# Fitting a nanobody to a DRBM domain-containing protein

The edge of a β-strand offers backbone groups that need hydrogen-bond partners, while the greasy side chains beside it favor cover from water. A binder has to serve both at once. Here the target is a DRBM domain-containing protein from Trifolieae, possibly just one domain of it, and the site spans strand, loop and helix.

Target sequence: MYKAQLQELCQRQMWNLPKYSTQQNGGLPHNPSFKASVVVNGVTFITSDAFKTTKEAQNQAALVAFTNLSSSPPSGTLSLHVFALFP

Starting nanobody: QVQLQESGGGTVQPGGSLKLSCSAAPEYSSRLNATGWFRQAPGQEREFVAGILWRNGDTYYADSVKGRFTISRDNAMNAVYLQMNSVKAEDTAVYYCAASRRNVIITTGRMYDYWGQGTQVTVSS

Predicted complex (target, then binder):
């Protein structure tokens, strides 16, 4: 879902495909927890959300990256790459 | 308008240590979820140094500082610190803290809502 939307965004922008990194979070062997980060056009997005599977963690990282890249930048800053997504 | 205040900058010898602090005005502190440290040397773009998520303490570091710098947060004092160890000449820069209402560390400064005025760190022999 969001992984596909983020990939489509990268293809439209002619960026490298998103690169995910997943780490097992915590030391609870009977209740594993995964977190993911994603790199889009040299920008890394790291979330705090933890999930029971790597697939869920990556989808959340994609959601966070896509939402932040699709919104206006914070007041007082401007990224031409981010704004190019929404002329 | 000033939302964040850095302190702790100064001159340090190569191999030395320095600790930077970042505090938020009380009216903003309950809204913040992430803090990042950025730095800018003369003639260069601002670059990410380290970030921390407030809720769970997760951290992330630029490769150039990994193993030498430690970011931490004191929940009671609403302060974020950057402990700089084994400093090098290349660490000379103005250091800025930035904060966001988003619960995510982002390695570009363009995504942060609140900024400090900066504190100078100079590494010289």
């Amino acid at each position: 879902m969001y992984k596909a939307q983020l990939q489509e965004l990268c293809q439209r922008q002619m960026w490298n495909l998103p690169k995910y990194s997943t780490q097992q979070n915590g030391g609870l062997p009977h209740n594993p927890s995964f977190k993911a980060s994603v790199v889009v056009n040299g920008v890394t997005f790291i979330t705090s959300d933890a999930f029971k599977t790597t697939k869920e963690a990556q989808n959340q990282a994609a959601l966070v990256a896509f939402t932040n890249l699709s919104s206006s930048p914070p007041s007082g800053t401007l990224s031409l790459h981010v704004f190019a997504l929404f002329p | 308008q000033v939302q964040l205040q850095e302190s702790g900058g100064g001159t340090v010898q190569p191999g030395g240590s320095l600790k930077l602090s970042c505090s938020a005005a009380p009216e903003y502190s309950s809204r913040l979820n992430a803090t990042g440290w950025f730095r800018q040397a003369p003639g260069q773009e601002r670059e990410f140094v380290a970030g921390i998520l407030w809720r769970n303490g997760d951290t992330y570091y630029a490769d150039s500082v990994k193993g030498r710098f430690t970011i931490s947060r004191d929940n009671a004092m609403n302060a974020v610190y950057l402990q700089m160890n084994s400093v090098k000449a290349e660490d000379t820069a103005v250091y800025y803290c930035a904060a966001s209402r988003r619960n995510v560390i982002i390695t570009t400064g363009r995504m942060y809502d609140y900024w400090g005025q900066g504190t100078q760190v100079t590494v010289s022999s």

Structures and outcomes alike are computed, not measured, and reflect how a prediction model judges each mutant's interface. Numbering runs sequentially along each chain, with no antibody scheme.

In the starting model, the nanobody's CDR3 loop pairs with the target strand around Thr44 and Ile46 and reaches the helix bearing Asn68, with CDR2 alongside. Every change is to the nanobody, and each mutant is built on and compared with the running best, initially the starting design.

## Ile105→Ala

Ile105 in CDR3 rests against target Ile46, and their backbones share a hydrogen bond. What happens when its side chain shrinks to a methyl group?

The mutant comes out far behind in the prediction, with no dependable binding pose. Alanine can still make backbone hydrogen bonds, so the fit of the isoleucine side chain probably matters.

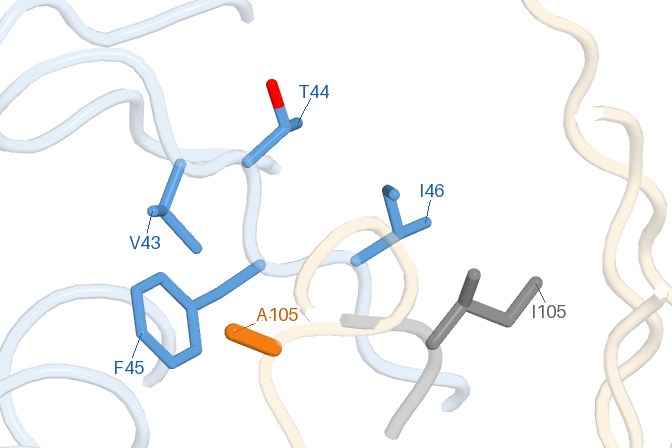
Ile105→Ala near target Thr44, Phe45 and Ile46, with the old side chain gray, the new one orange and target residues blue. These views use one predicted model apiece and draw its polar contacts as dashes; the text follows the consensus of the predictions, so the two can differ.

## Tyr60→Trp

Tyr60 in CDR2 lies against target Thr44 and Ile46. How does a larger aromatic ring fare here?

It falls far behind, and the model cannot place the nanobody with confidence. Tryptophan is wider and lacks the hydroxyl, so this spot may need tyrosine's particular shape or polarity.

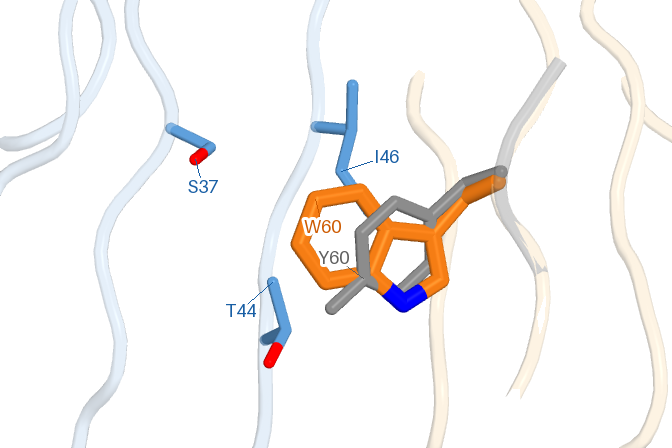
Tyr60→Trp beside target Ser37, Thr44 and Ile46.

## Asp58→Tyr + Arg102→Lys + Ile105→Val

Asp58 in CDR2 forms a salt bridge with target Lys35. In CDR3, Arg102 hydrogen-bonds to target Asn68, and Ile105 pairs with target Ile46. What follows from changing all three?

The prediction puts this mutant far behind, without a reliable pose. Tyrosine removes a charge, lysine changes the hydrogen-bond geometry and valine trims the packing surface, and any of these could contribute.

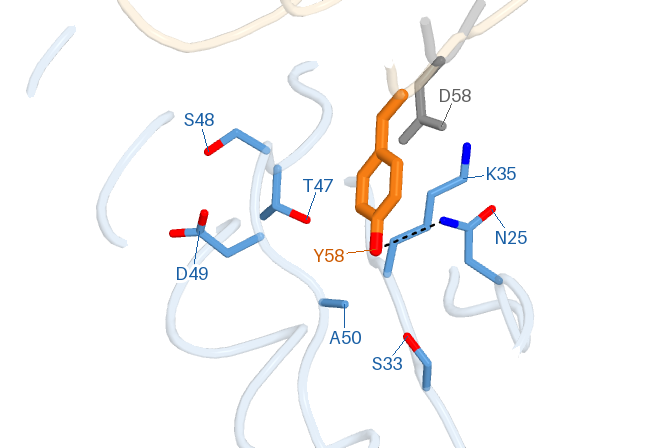
Asp58→Tyr near target Lys35, Thr47 and Ser48.

## Ile106→Val + Thr108→Ser + Met111→Phe

In CDR3, Ile106 touches target Phe45, Thr108 touches target Val43, and Met111 touches target Asn68. How do two smaller side chains and a new ring work together?

This mutant comes out ahead in the prediction and becomes the running best. Val106 and Ser108 keep the same partners, while Phe111 meets target Phe45, Asn68, Leu69 and Phe86. Nanobody Arg110 also gains target Phe86, though Leu53 loses target Thr47 and Tyr60 loses target Thr44. A ring spanning strand and helix is a plausible source of the gain, but its share is not isolated.

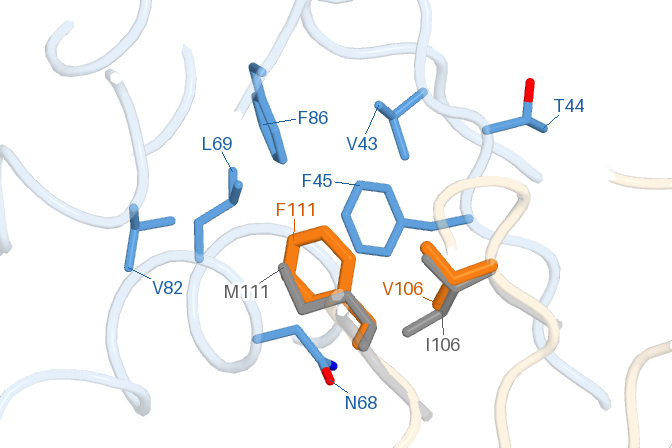
Met111→Phe and Ile106→Val near target Phe45, Asn68, Leu69 and Phe86.

## Arg110→Phe

Arg110 in CDR3 now leans on Phe86, near the target's C-terminus. What does trading its charge for a ring do?

The prediction is about level, so Arg110 stays. Phe110 contacts target Pro73 and Phe83, while nanobody Phe111 loses target Leu69. These shifting contacts with the tail seem to add little overall.

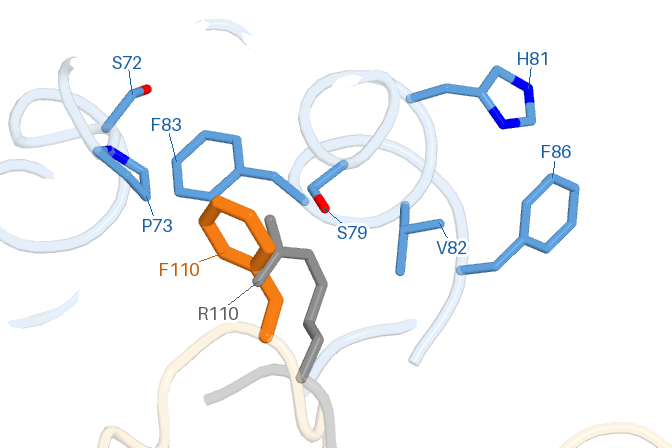
Arg110→Phe among target Pro73, Phe83 and Phe86.

## Trp54→Arg + Val106→Ile

Trp54 in CDR2 has no consistent target contact, and Val106 in CDR3 sits against target Phe45. What comes of adding a charge at the first and restoring isoleucine at the second?

The pair moves ahead in the prediction, giving a new running best. Arg54 has no consistent contact either, Ile106 still meets target Phe45, and nanobody Phe111 loses target Leu69. Isoleucine may cover the ring more fully, but the contacts do not explain the gain or assign it to either change.

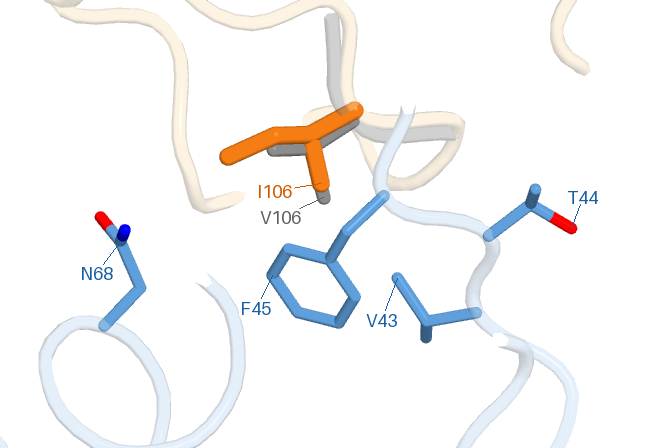
Val106→Ile beside target Phe45 and Asn68.

## Ile105→Val

Ile105 still joins target Ile46 through both backbone and side chain. Does one carbon fewer make a difference?

Valine comes out behind in the prediction. It keeps both kinds of contact with Ile46, but the pose shifts. Since both residues are β-branched and suit strands, isoleucine's extra carbon probably improves the fit.

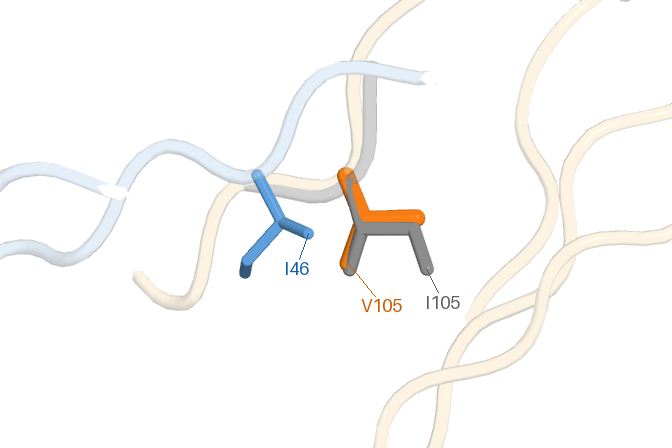
Ile105→Val next to target Ile46.

## Gly109→Tyr

Gly109 in CDR3 makes no lasting contact with the target. What happens when it gains a large side chain?

The mutant roughly ties with the running best, and glycine is kept. Tyr109 finds no lasting partner either, suggesting that there is room here but little to gain.

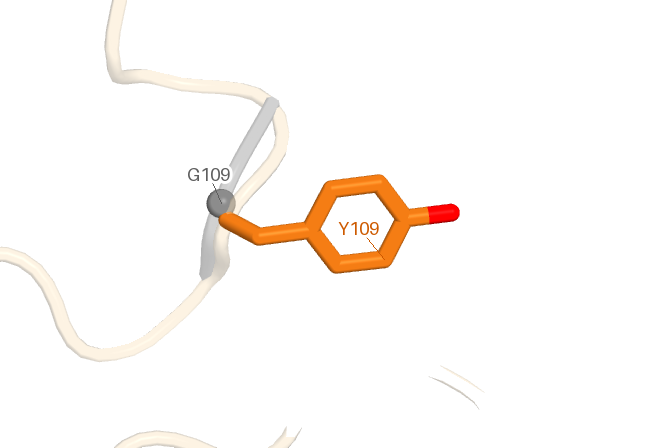
Gly109→Tyr, with no target residue close enough to be drawn.

## Ile105→Leu + Arg110→Asn + Phe111→Trp

Ile105 pairs with target Ile46, Arg110 only grazes target Leu69 and Phe86, and Phe111 lies against target Phe45 and Asn68. How does this reshaped CDR3 fare?

It lands behind in the prediction. The pose shifts, though Leu105 keeps its contacts and Asn110 brushes target Pro73 to Ser75. Trp111 hydrogen-bonds to the target's Asn68 backbone and touches Asn68, Leu69 and Pro73, but leaves Phe45. Nanobody Asp113 gains target Pro74, while Val104 loses target Ile46. Contacts beyond the strand may be a poor trade for those on it, although no single change can be blamed.

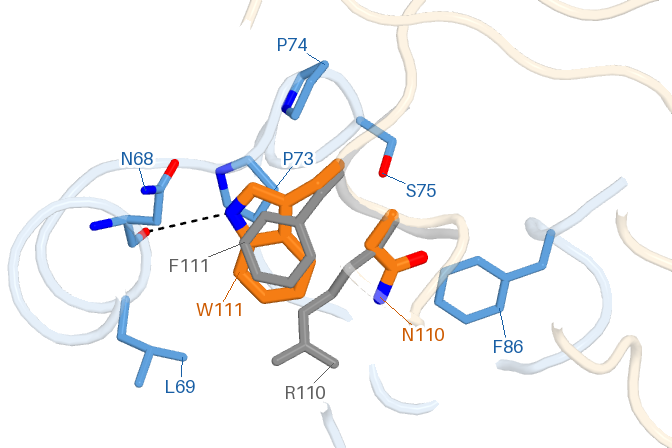
Phe111→Trp and Arg110→Asn near target Asn68, Leu69, Pro73 and Phe86.

## Arg110→Ile

Arg110 makes only glancing contact with target Leu69 and Phe86. What does a branched, nonpolar side chain do here?

The predicted outcome is essentially unchanged, and arginine remains. Ile110 has no regular target partner. Together with the phenylalanine result, this suggests that the interface depends little on this side chain.

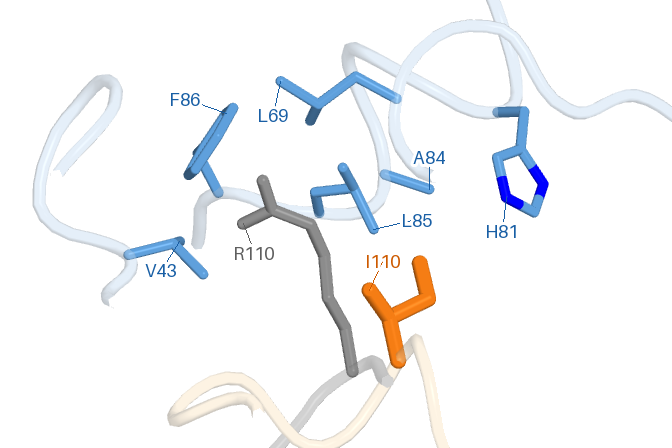
Arg110→Ile with target Val43, Leu69 and Phe86.

## Arg102→Met + Ser108→Thr

Arg102 hydrogen-bonds to target Asn68, and Ser108 touches target Val43. What if the first becomes nonpolar and the second regains its methyl group?

The prediction places the mutant behind. Met102 touches Asn68 without the hydrogen bond, Thr108 still meets Val43, and nanobody Phe111 loses target Phe45. Either the missing polar bond or a loop nudged by threonine could account for the drop.

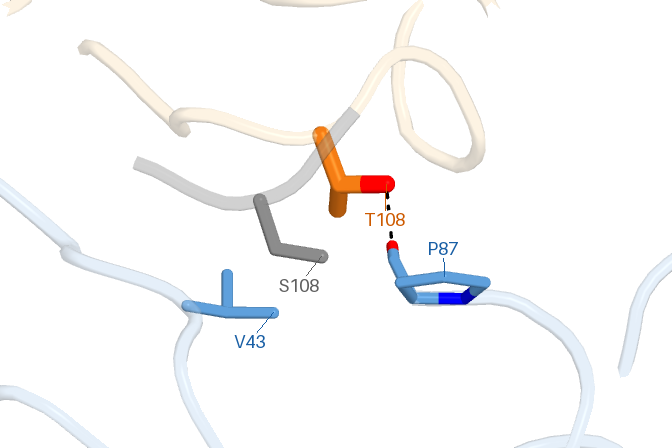
Ser108→Thr near target Val43 and Pro87.

## Leu53→Pro + Thr107→Val + Ser108→Tyr

Leu53 in CDR2 touches target Ser48. Thr107 in CDR3 packs against target Thr44 and hydrogen-bonds to its backbone through both main chain and side chain, while Ser108 meets target Val43. How does the interface respond to these three changes?

The mutant trails far behind in the prediction, and no trustworthy pose emerges. Valine lacks threonine's hydroxyl, proline constrains the backbone and tyrosine adds bulk. Each is a possible cause.

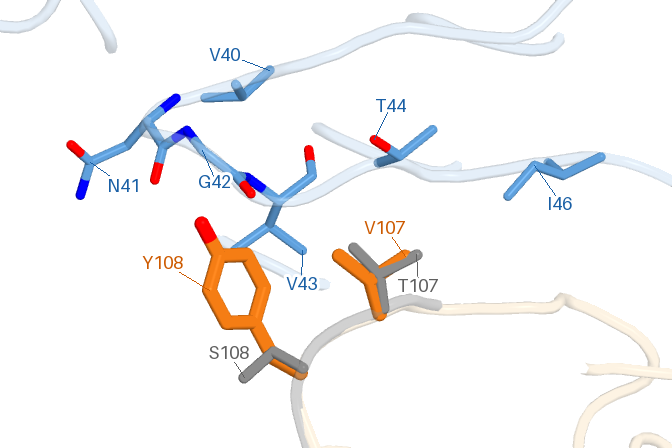
Thr107→Val and Ser108→Tyr along target Gly42, Val43 and Thr44.

## Tyr60→Thr + Ile105→Tyr + Ser108→Gly

Tyr60 and Ile105 both press on target Ile46, and Ser108 contacts target Val43. What happens when the ring moves from position 60 to 105 and position 108 loses its side chain?

This combination comes out far behind, with its predicted placement uncertain. Both side chains covering Ile46 change shape, which may spoil their joint fit, and glycine could also loosen the loop.

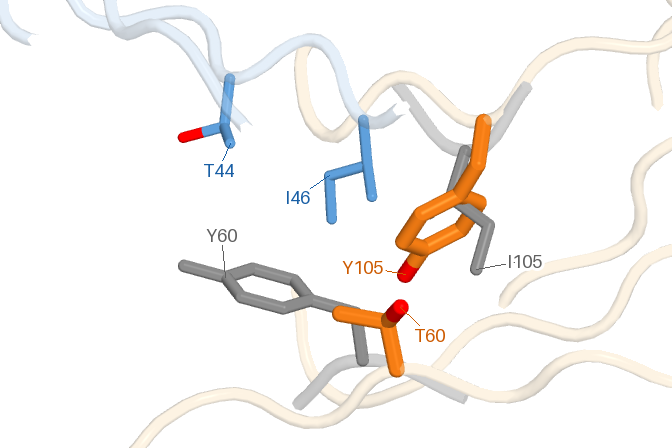
Ile105→Tyr and Tyr60→Thr around target Thr44 and Ile46.

## Ile105→Trp

Ile105 holds its place against target Ile46, backbone to backbone. How does a much larger hydrophobic side chain do on its own?

Far behind is the predicted result, with no convincing pose. Since alanine and valine also lose ground, the position appears to need a specific size and shape, beyond being nonpolar.

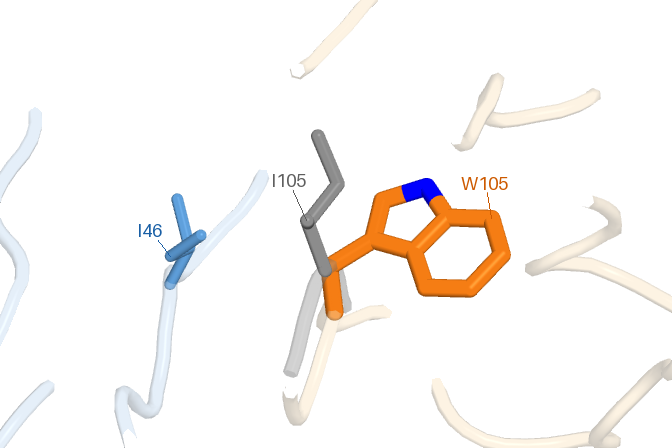
Ile105→Trp opposite target Ile46.

## Tyr112→Val

Tyr112 in CDR3 has no persistent contact with the target. What is the effect of replacing its ring with a small branched group?

The mutant drops far behind in the prediction and has no reliable pose. Target contacts do not explain this. Tyr112 may support the shape of CDR3 from within the nanobody.

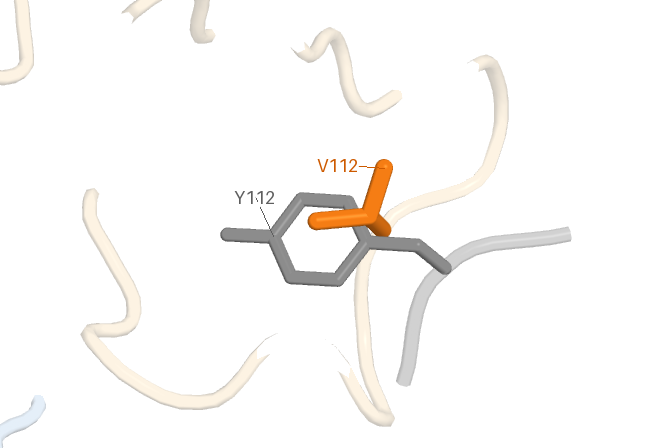
Tyr112→Val, with no target residue near enough to be shown.

## Leu53→Phe

Leu53 in CDR2 rests on target Ser48. What does a flat aromatic side chain do in its place?

Phenylalanine comes out ahead in the prediction and joins the running best. It covers target Thr47 as well as Ser48. The pose shifts, with nanobody Ile106 gaining target Asn68 and Val104 losing target Ile46. The broader ring probably fits the end of the strand better, and this time the gain belongs to a single change.

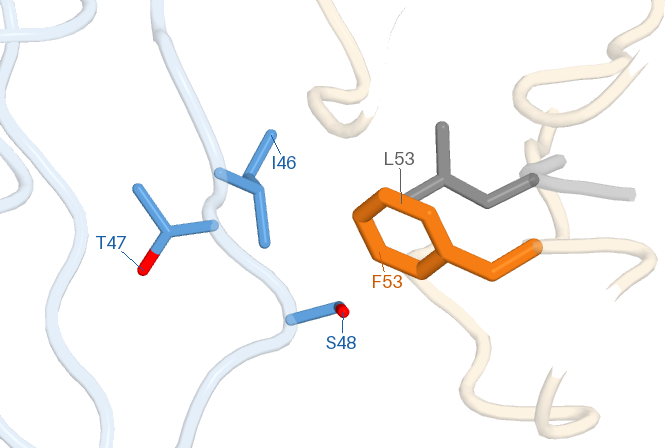
Leu53→Phe beside target Ile46, Thr47 and Ser48.

## Asp58→Ala + Phe111→Tyr

Asp58 pairs its charge with target Lys35, and Phe111 contacts target Phe45 and Asn68. What follows from removing that charge and adding a hydroxyl to the ring?

In the prediction, the mutant slips behind. Ala58 scarcely reaches Lys35, while Tyr111 keeps both partners. The pose shifts, and nanobody Asn56 gains a hydrogen bond to the target's Ser48 backbone. The lost salt bridge is the likelier cost, though the hydroxyl may contribute.

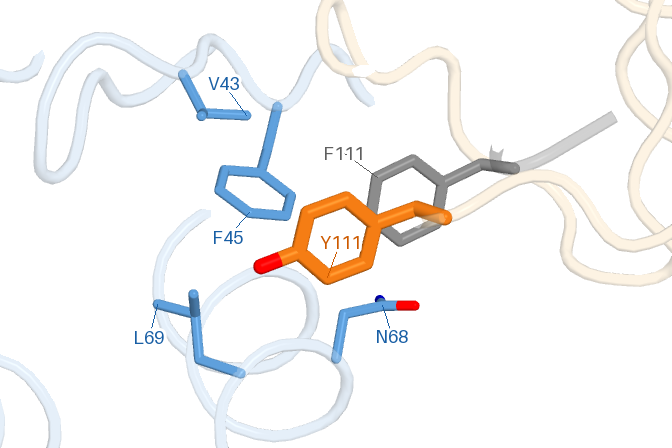
Phe111→Tyr near target Phe45, Asn68 and Leu69.

## Phe53→Asn + Thr107→Gln

Phe53 covers target Thr47 and Ser48, and Thr107 packs and hydrogen-bonds with target Thr44. How do amide side chains fare at these positions?

They leave the mutant far behind in the prediction, with no dependable pose. Asparagine gives up the ring's surface, and glutamine may be too long to reproduce threonine's bond to the backbone. Their effects cannot be separated.

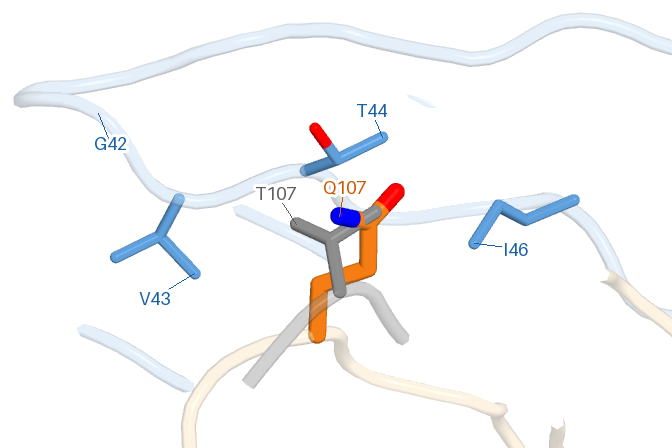
Thr107→Gln near target Val43, Thr44 and Ile46.

## Asn56→Asp + Ile105→Pro + Ser108→Asp

Asn56 in CDR2 skims target Ser48, Ile105 pairs with target Ile46, and Ser108 touches target Val43. What do two negative charges and a proline do?

The model ranks this mutant far behind and cannot settle on a pose. Proline lacks the backbone NH used in strand pairing, and aspartate places a charge beside nonpolar Val43. Both are plausible costs, but neither is isolated.

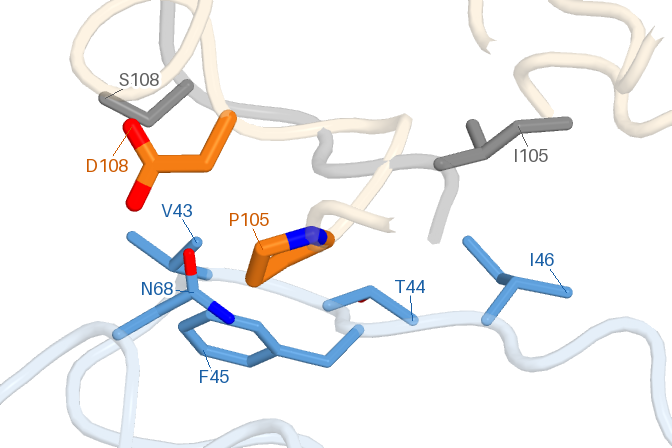
Ile105→Pro and Ser108→Asp along target Val43, Thr44, Phe45 and Ile46.

## The overall best design

The best design carries Leu53→Phe + Trp54→Arg + Thr108→Ser + Met111→Phe. It comes out far ahead of the start in the prediction, with a confidently modelled interface.

Final nanobody: QVQLQESGGGTVQPGGSLKLSCSAAPEYSSRLNATGWFRQAPGQEREFVAGIFRRNGDTYYADSVKGRFTISRDNAMNAVYLQMNSVKAEDTAVYYCAASRRNVIITSGRFYDYWGQGTQVTVSS

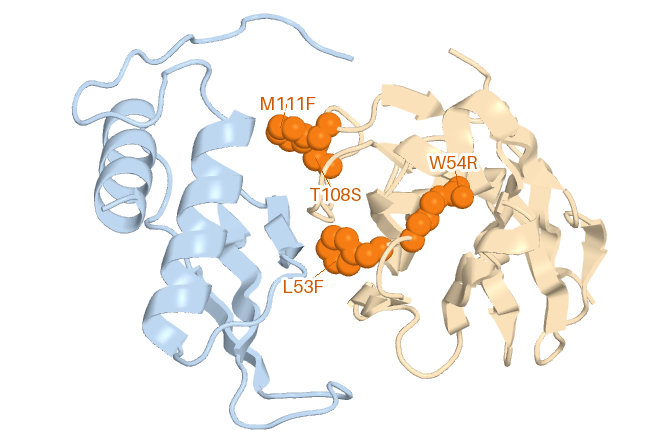
The final complex, with the target pale blue, the nanobody pale orange and side chains that differ from the start as orange spheres.

## What this target wants from a binder

The predictions favor a CDR3 that pairs with the target's strand: Ile105 against target Ile46, and Thr107 hydrogen-bonded to target Thr44. Isoleucine at 105 beats every smaller or larger replacement tried alone. The case for threonine at 107 rests on its contacts and on combined changes.

Around this pairing, the favored design covers target Phe45 with nonpolar Val104, Ile106 and Phe111, and sets small Ser108 against target Val43. In CDR2, the predictions prefer phenylalanine to leucine at 53, over target Thr47 and Ser48, and tyrosine to tryptophan at 60, against target Ile46. Polar links complete the modelled interface: Asp58 to target Lys35, Arg102 to target Asn68, and Asn103 to target Ser48 and Asp49. The first two are changed only in combinations, and the third is untested.

Nanobody positions 109 and 110 tolerate the single changes tried but offer no predicted gain. The predictions argue against resizing Ile105, enlarging Tyr60, giving up strand contacts for outlying ones, and shrinking Tyr112, which seems to matter even without a steady target contact.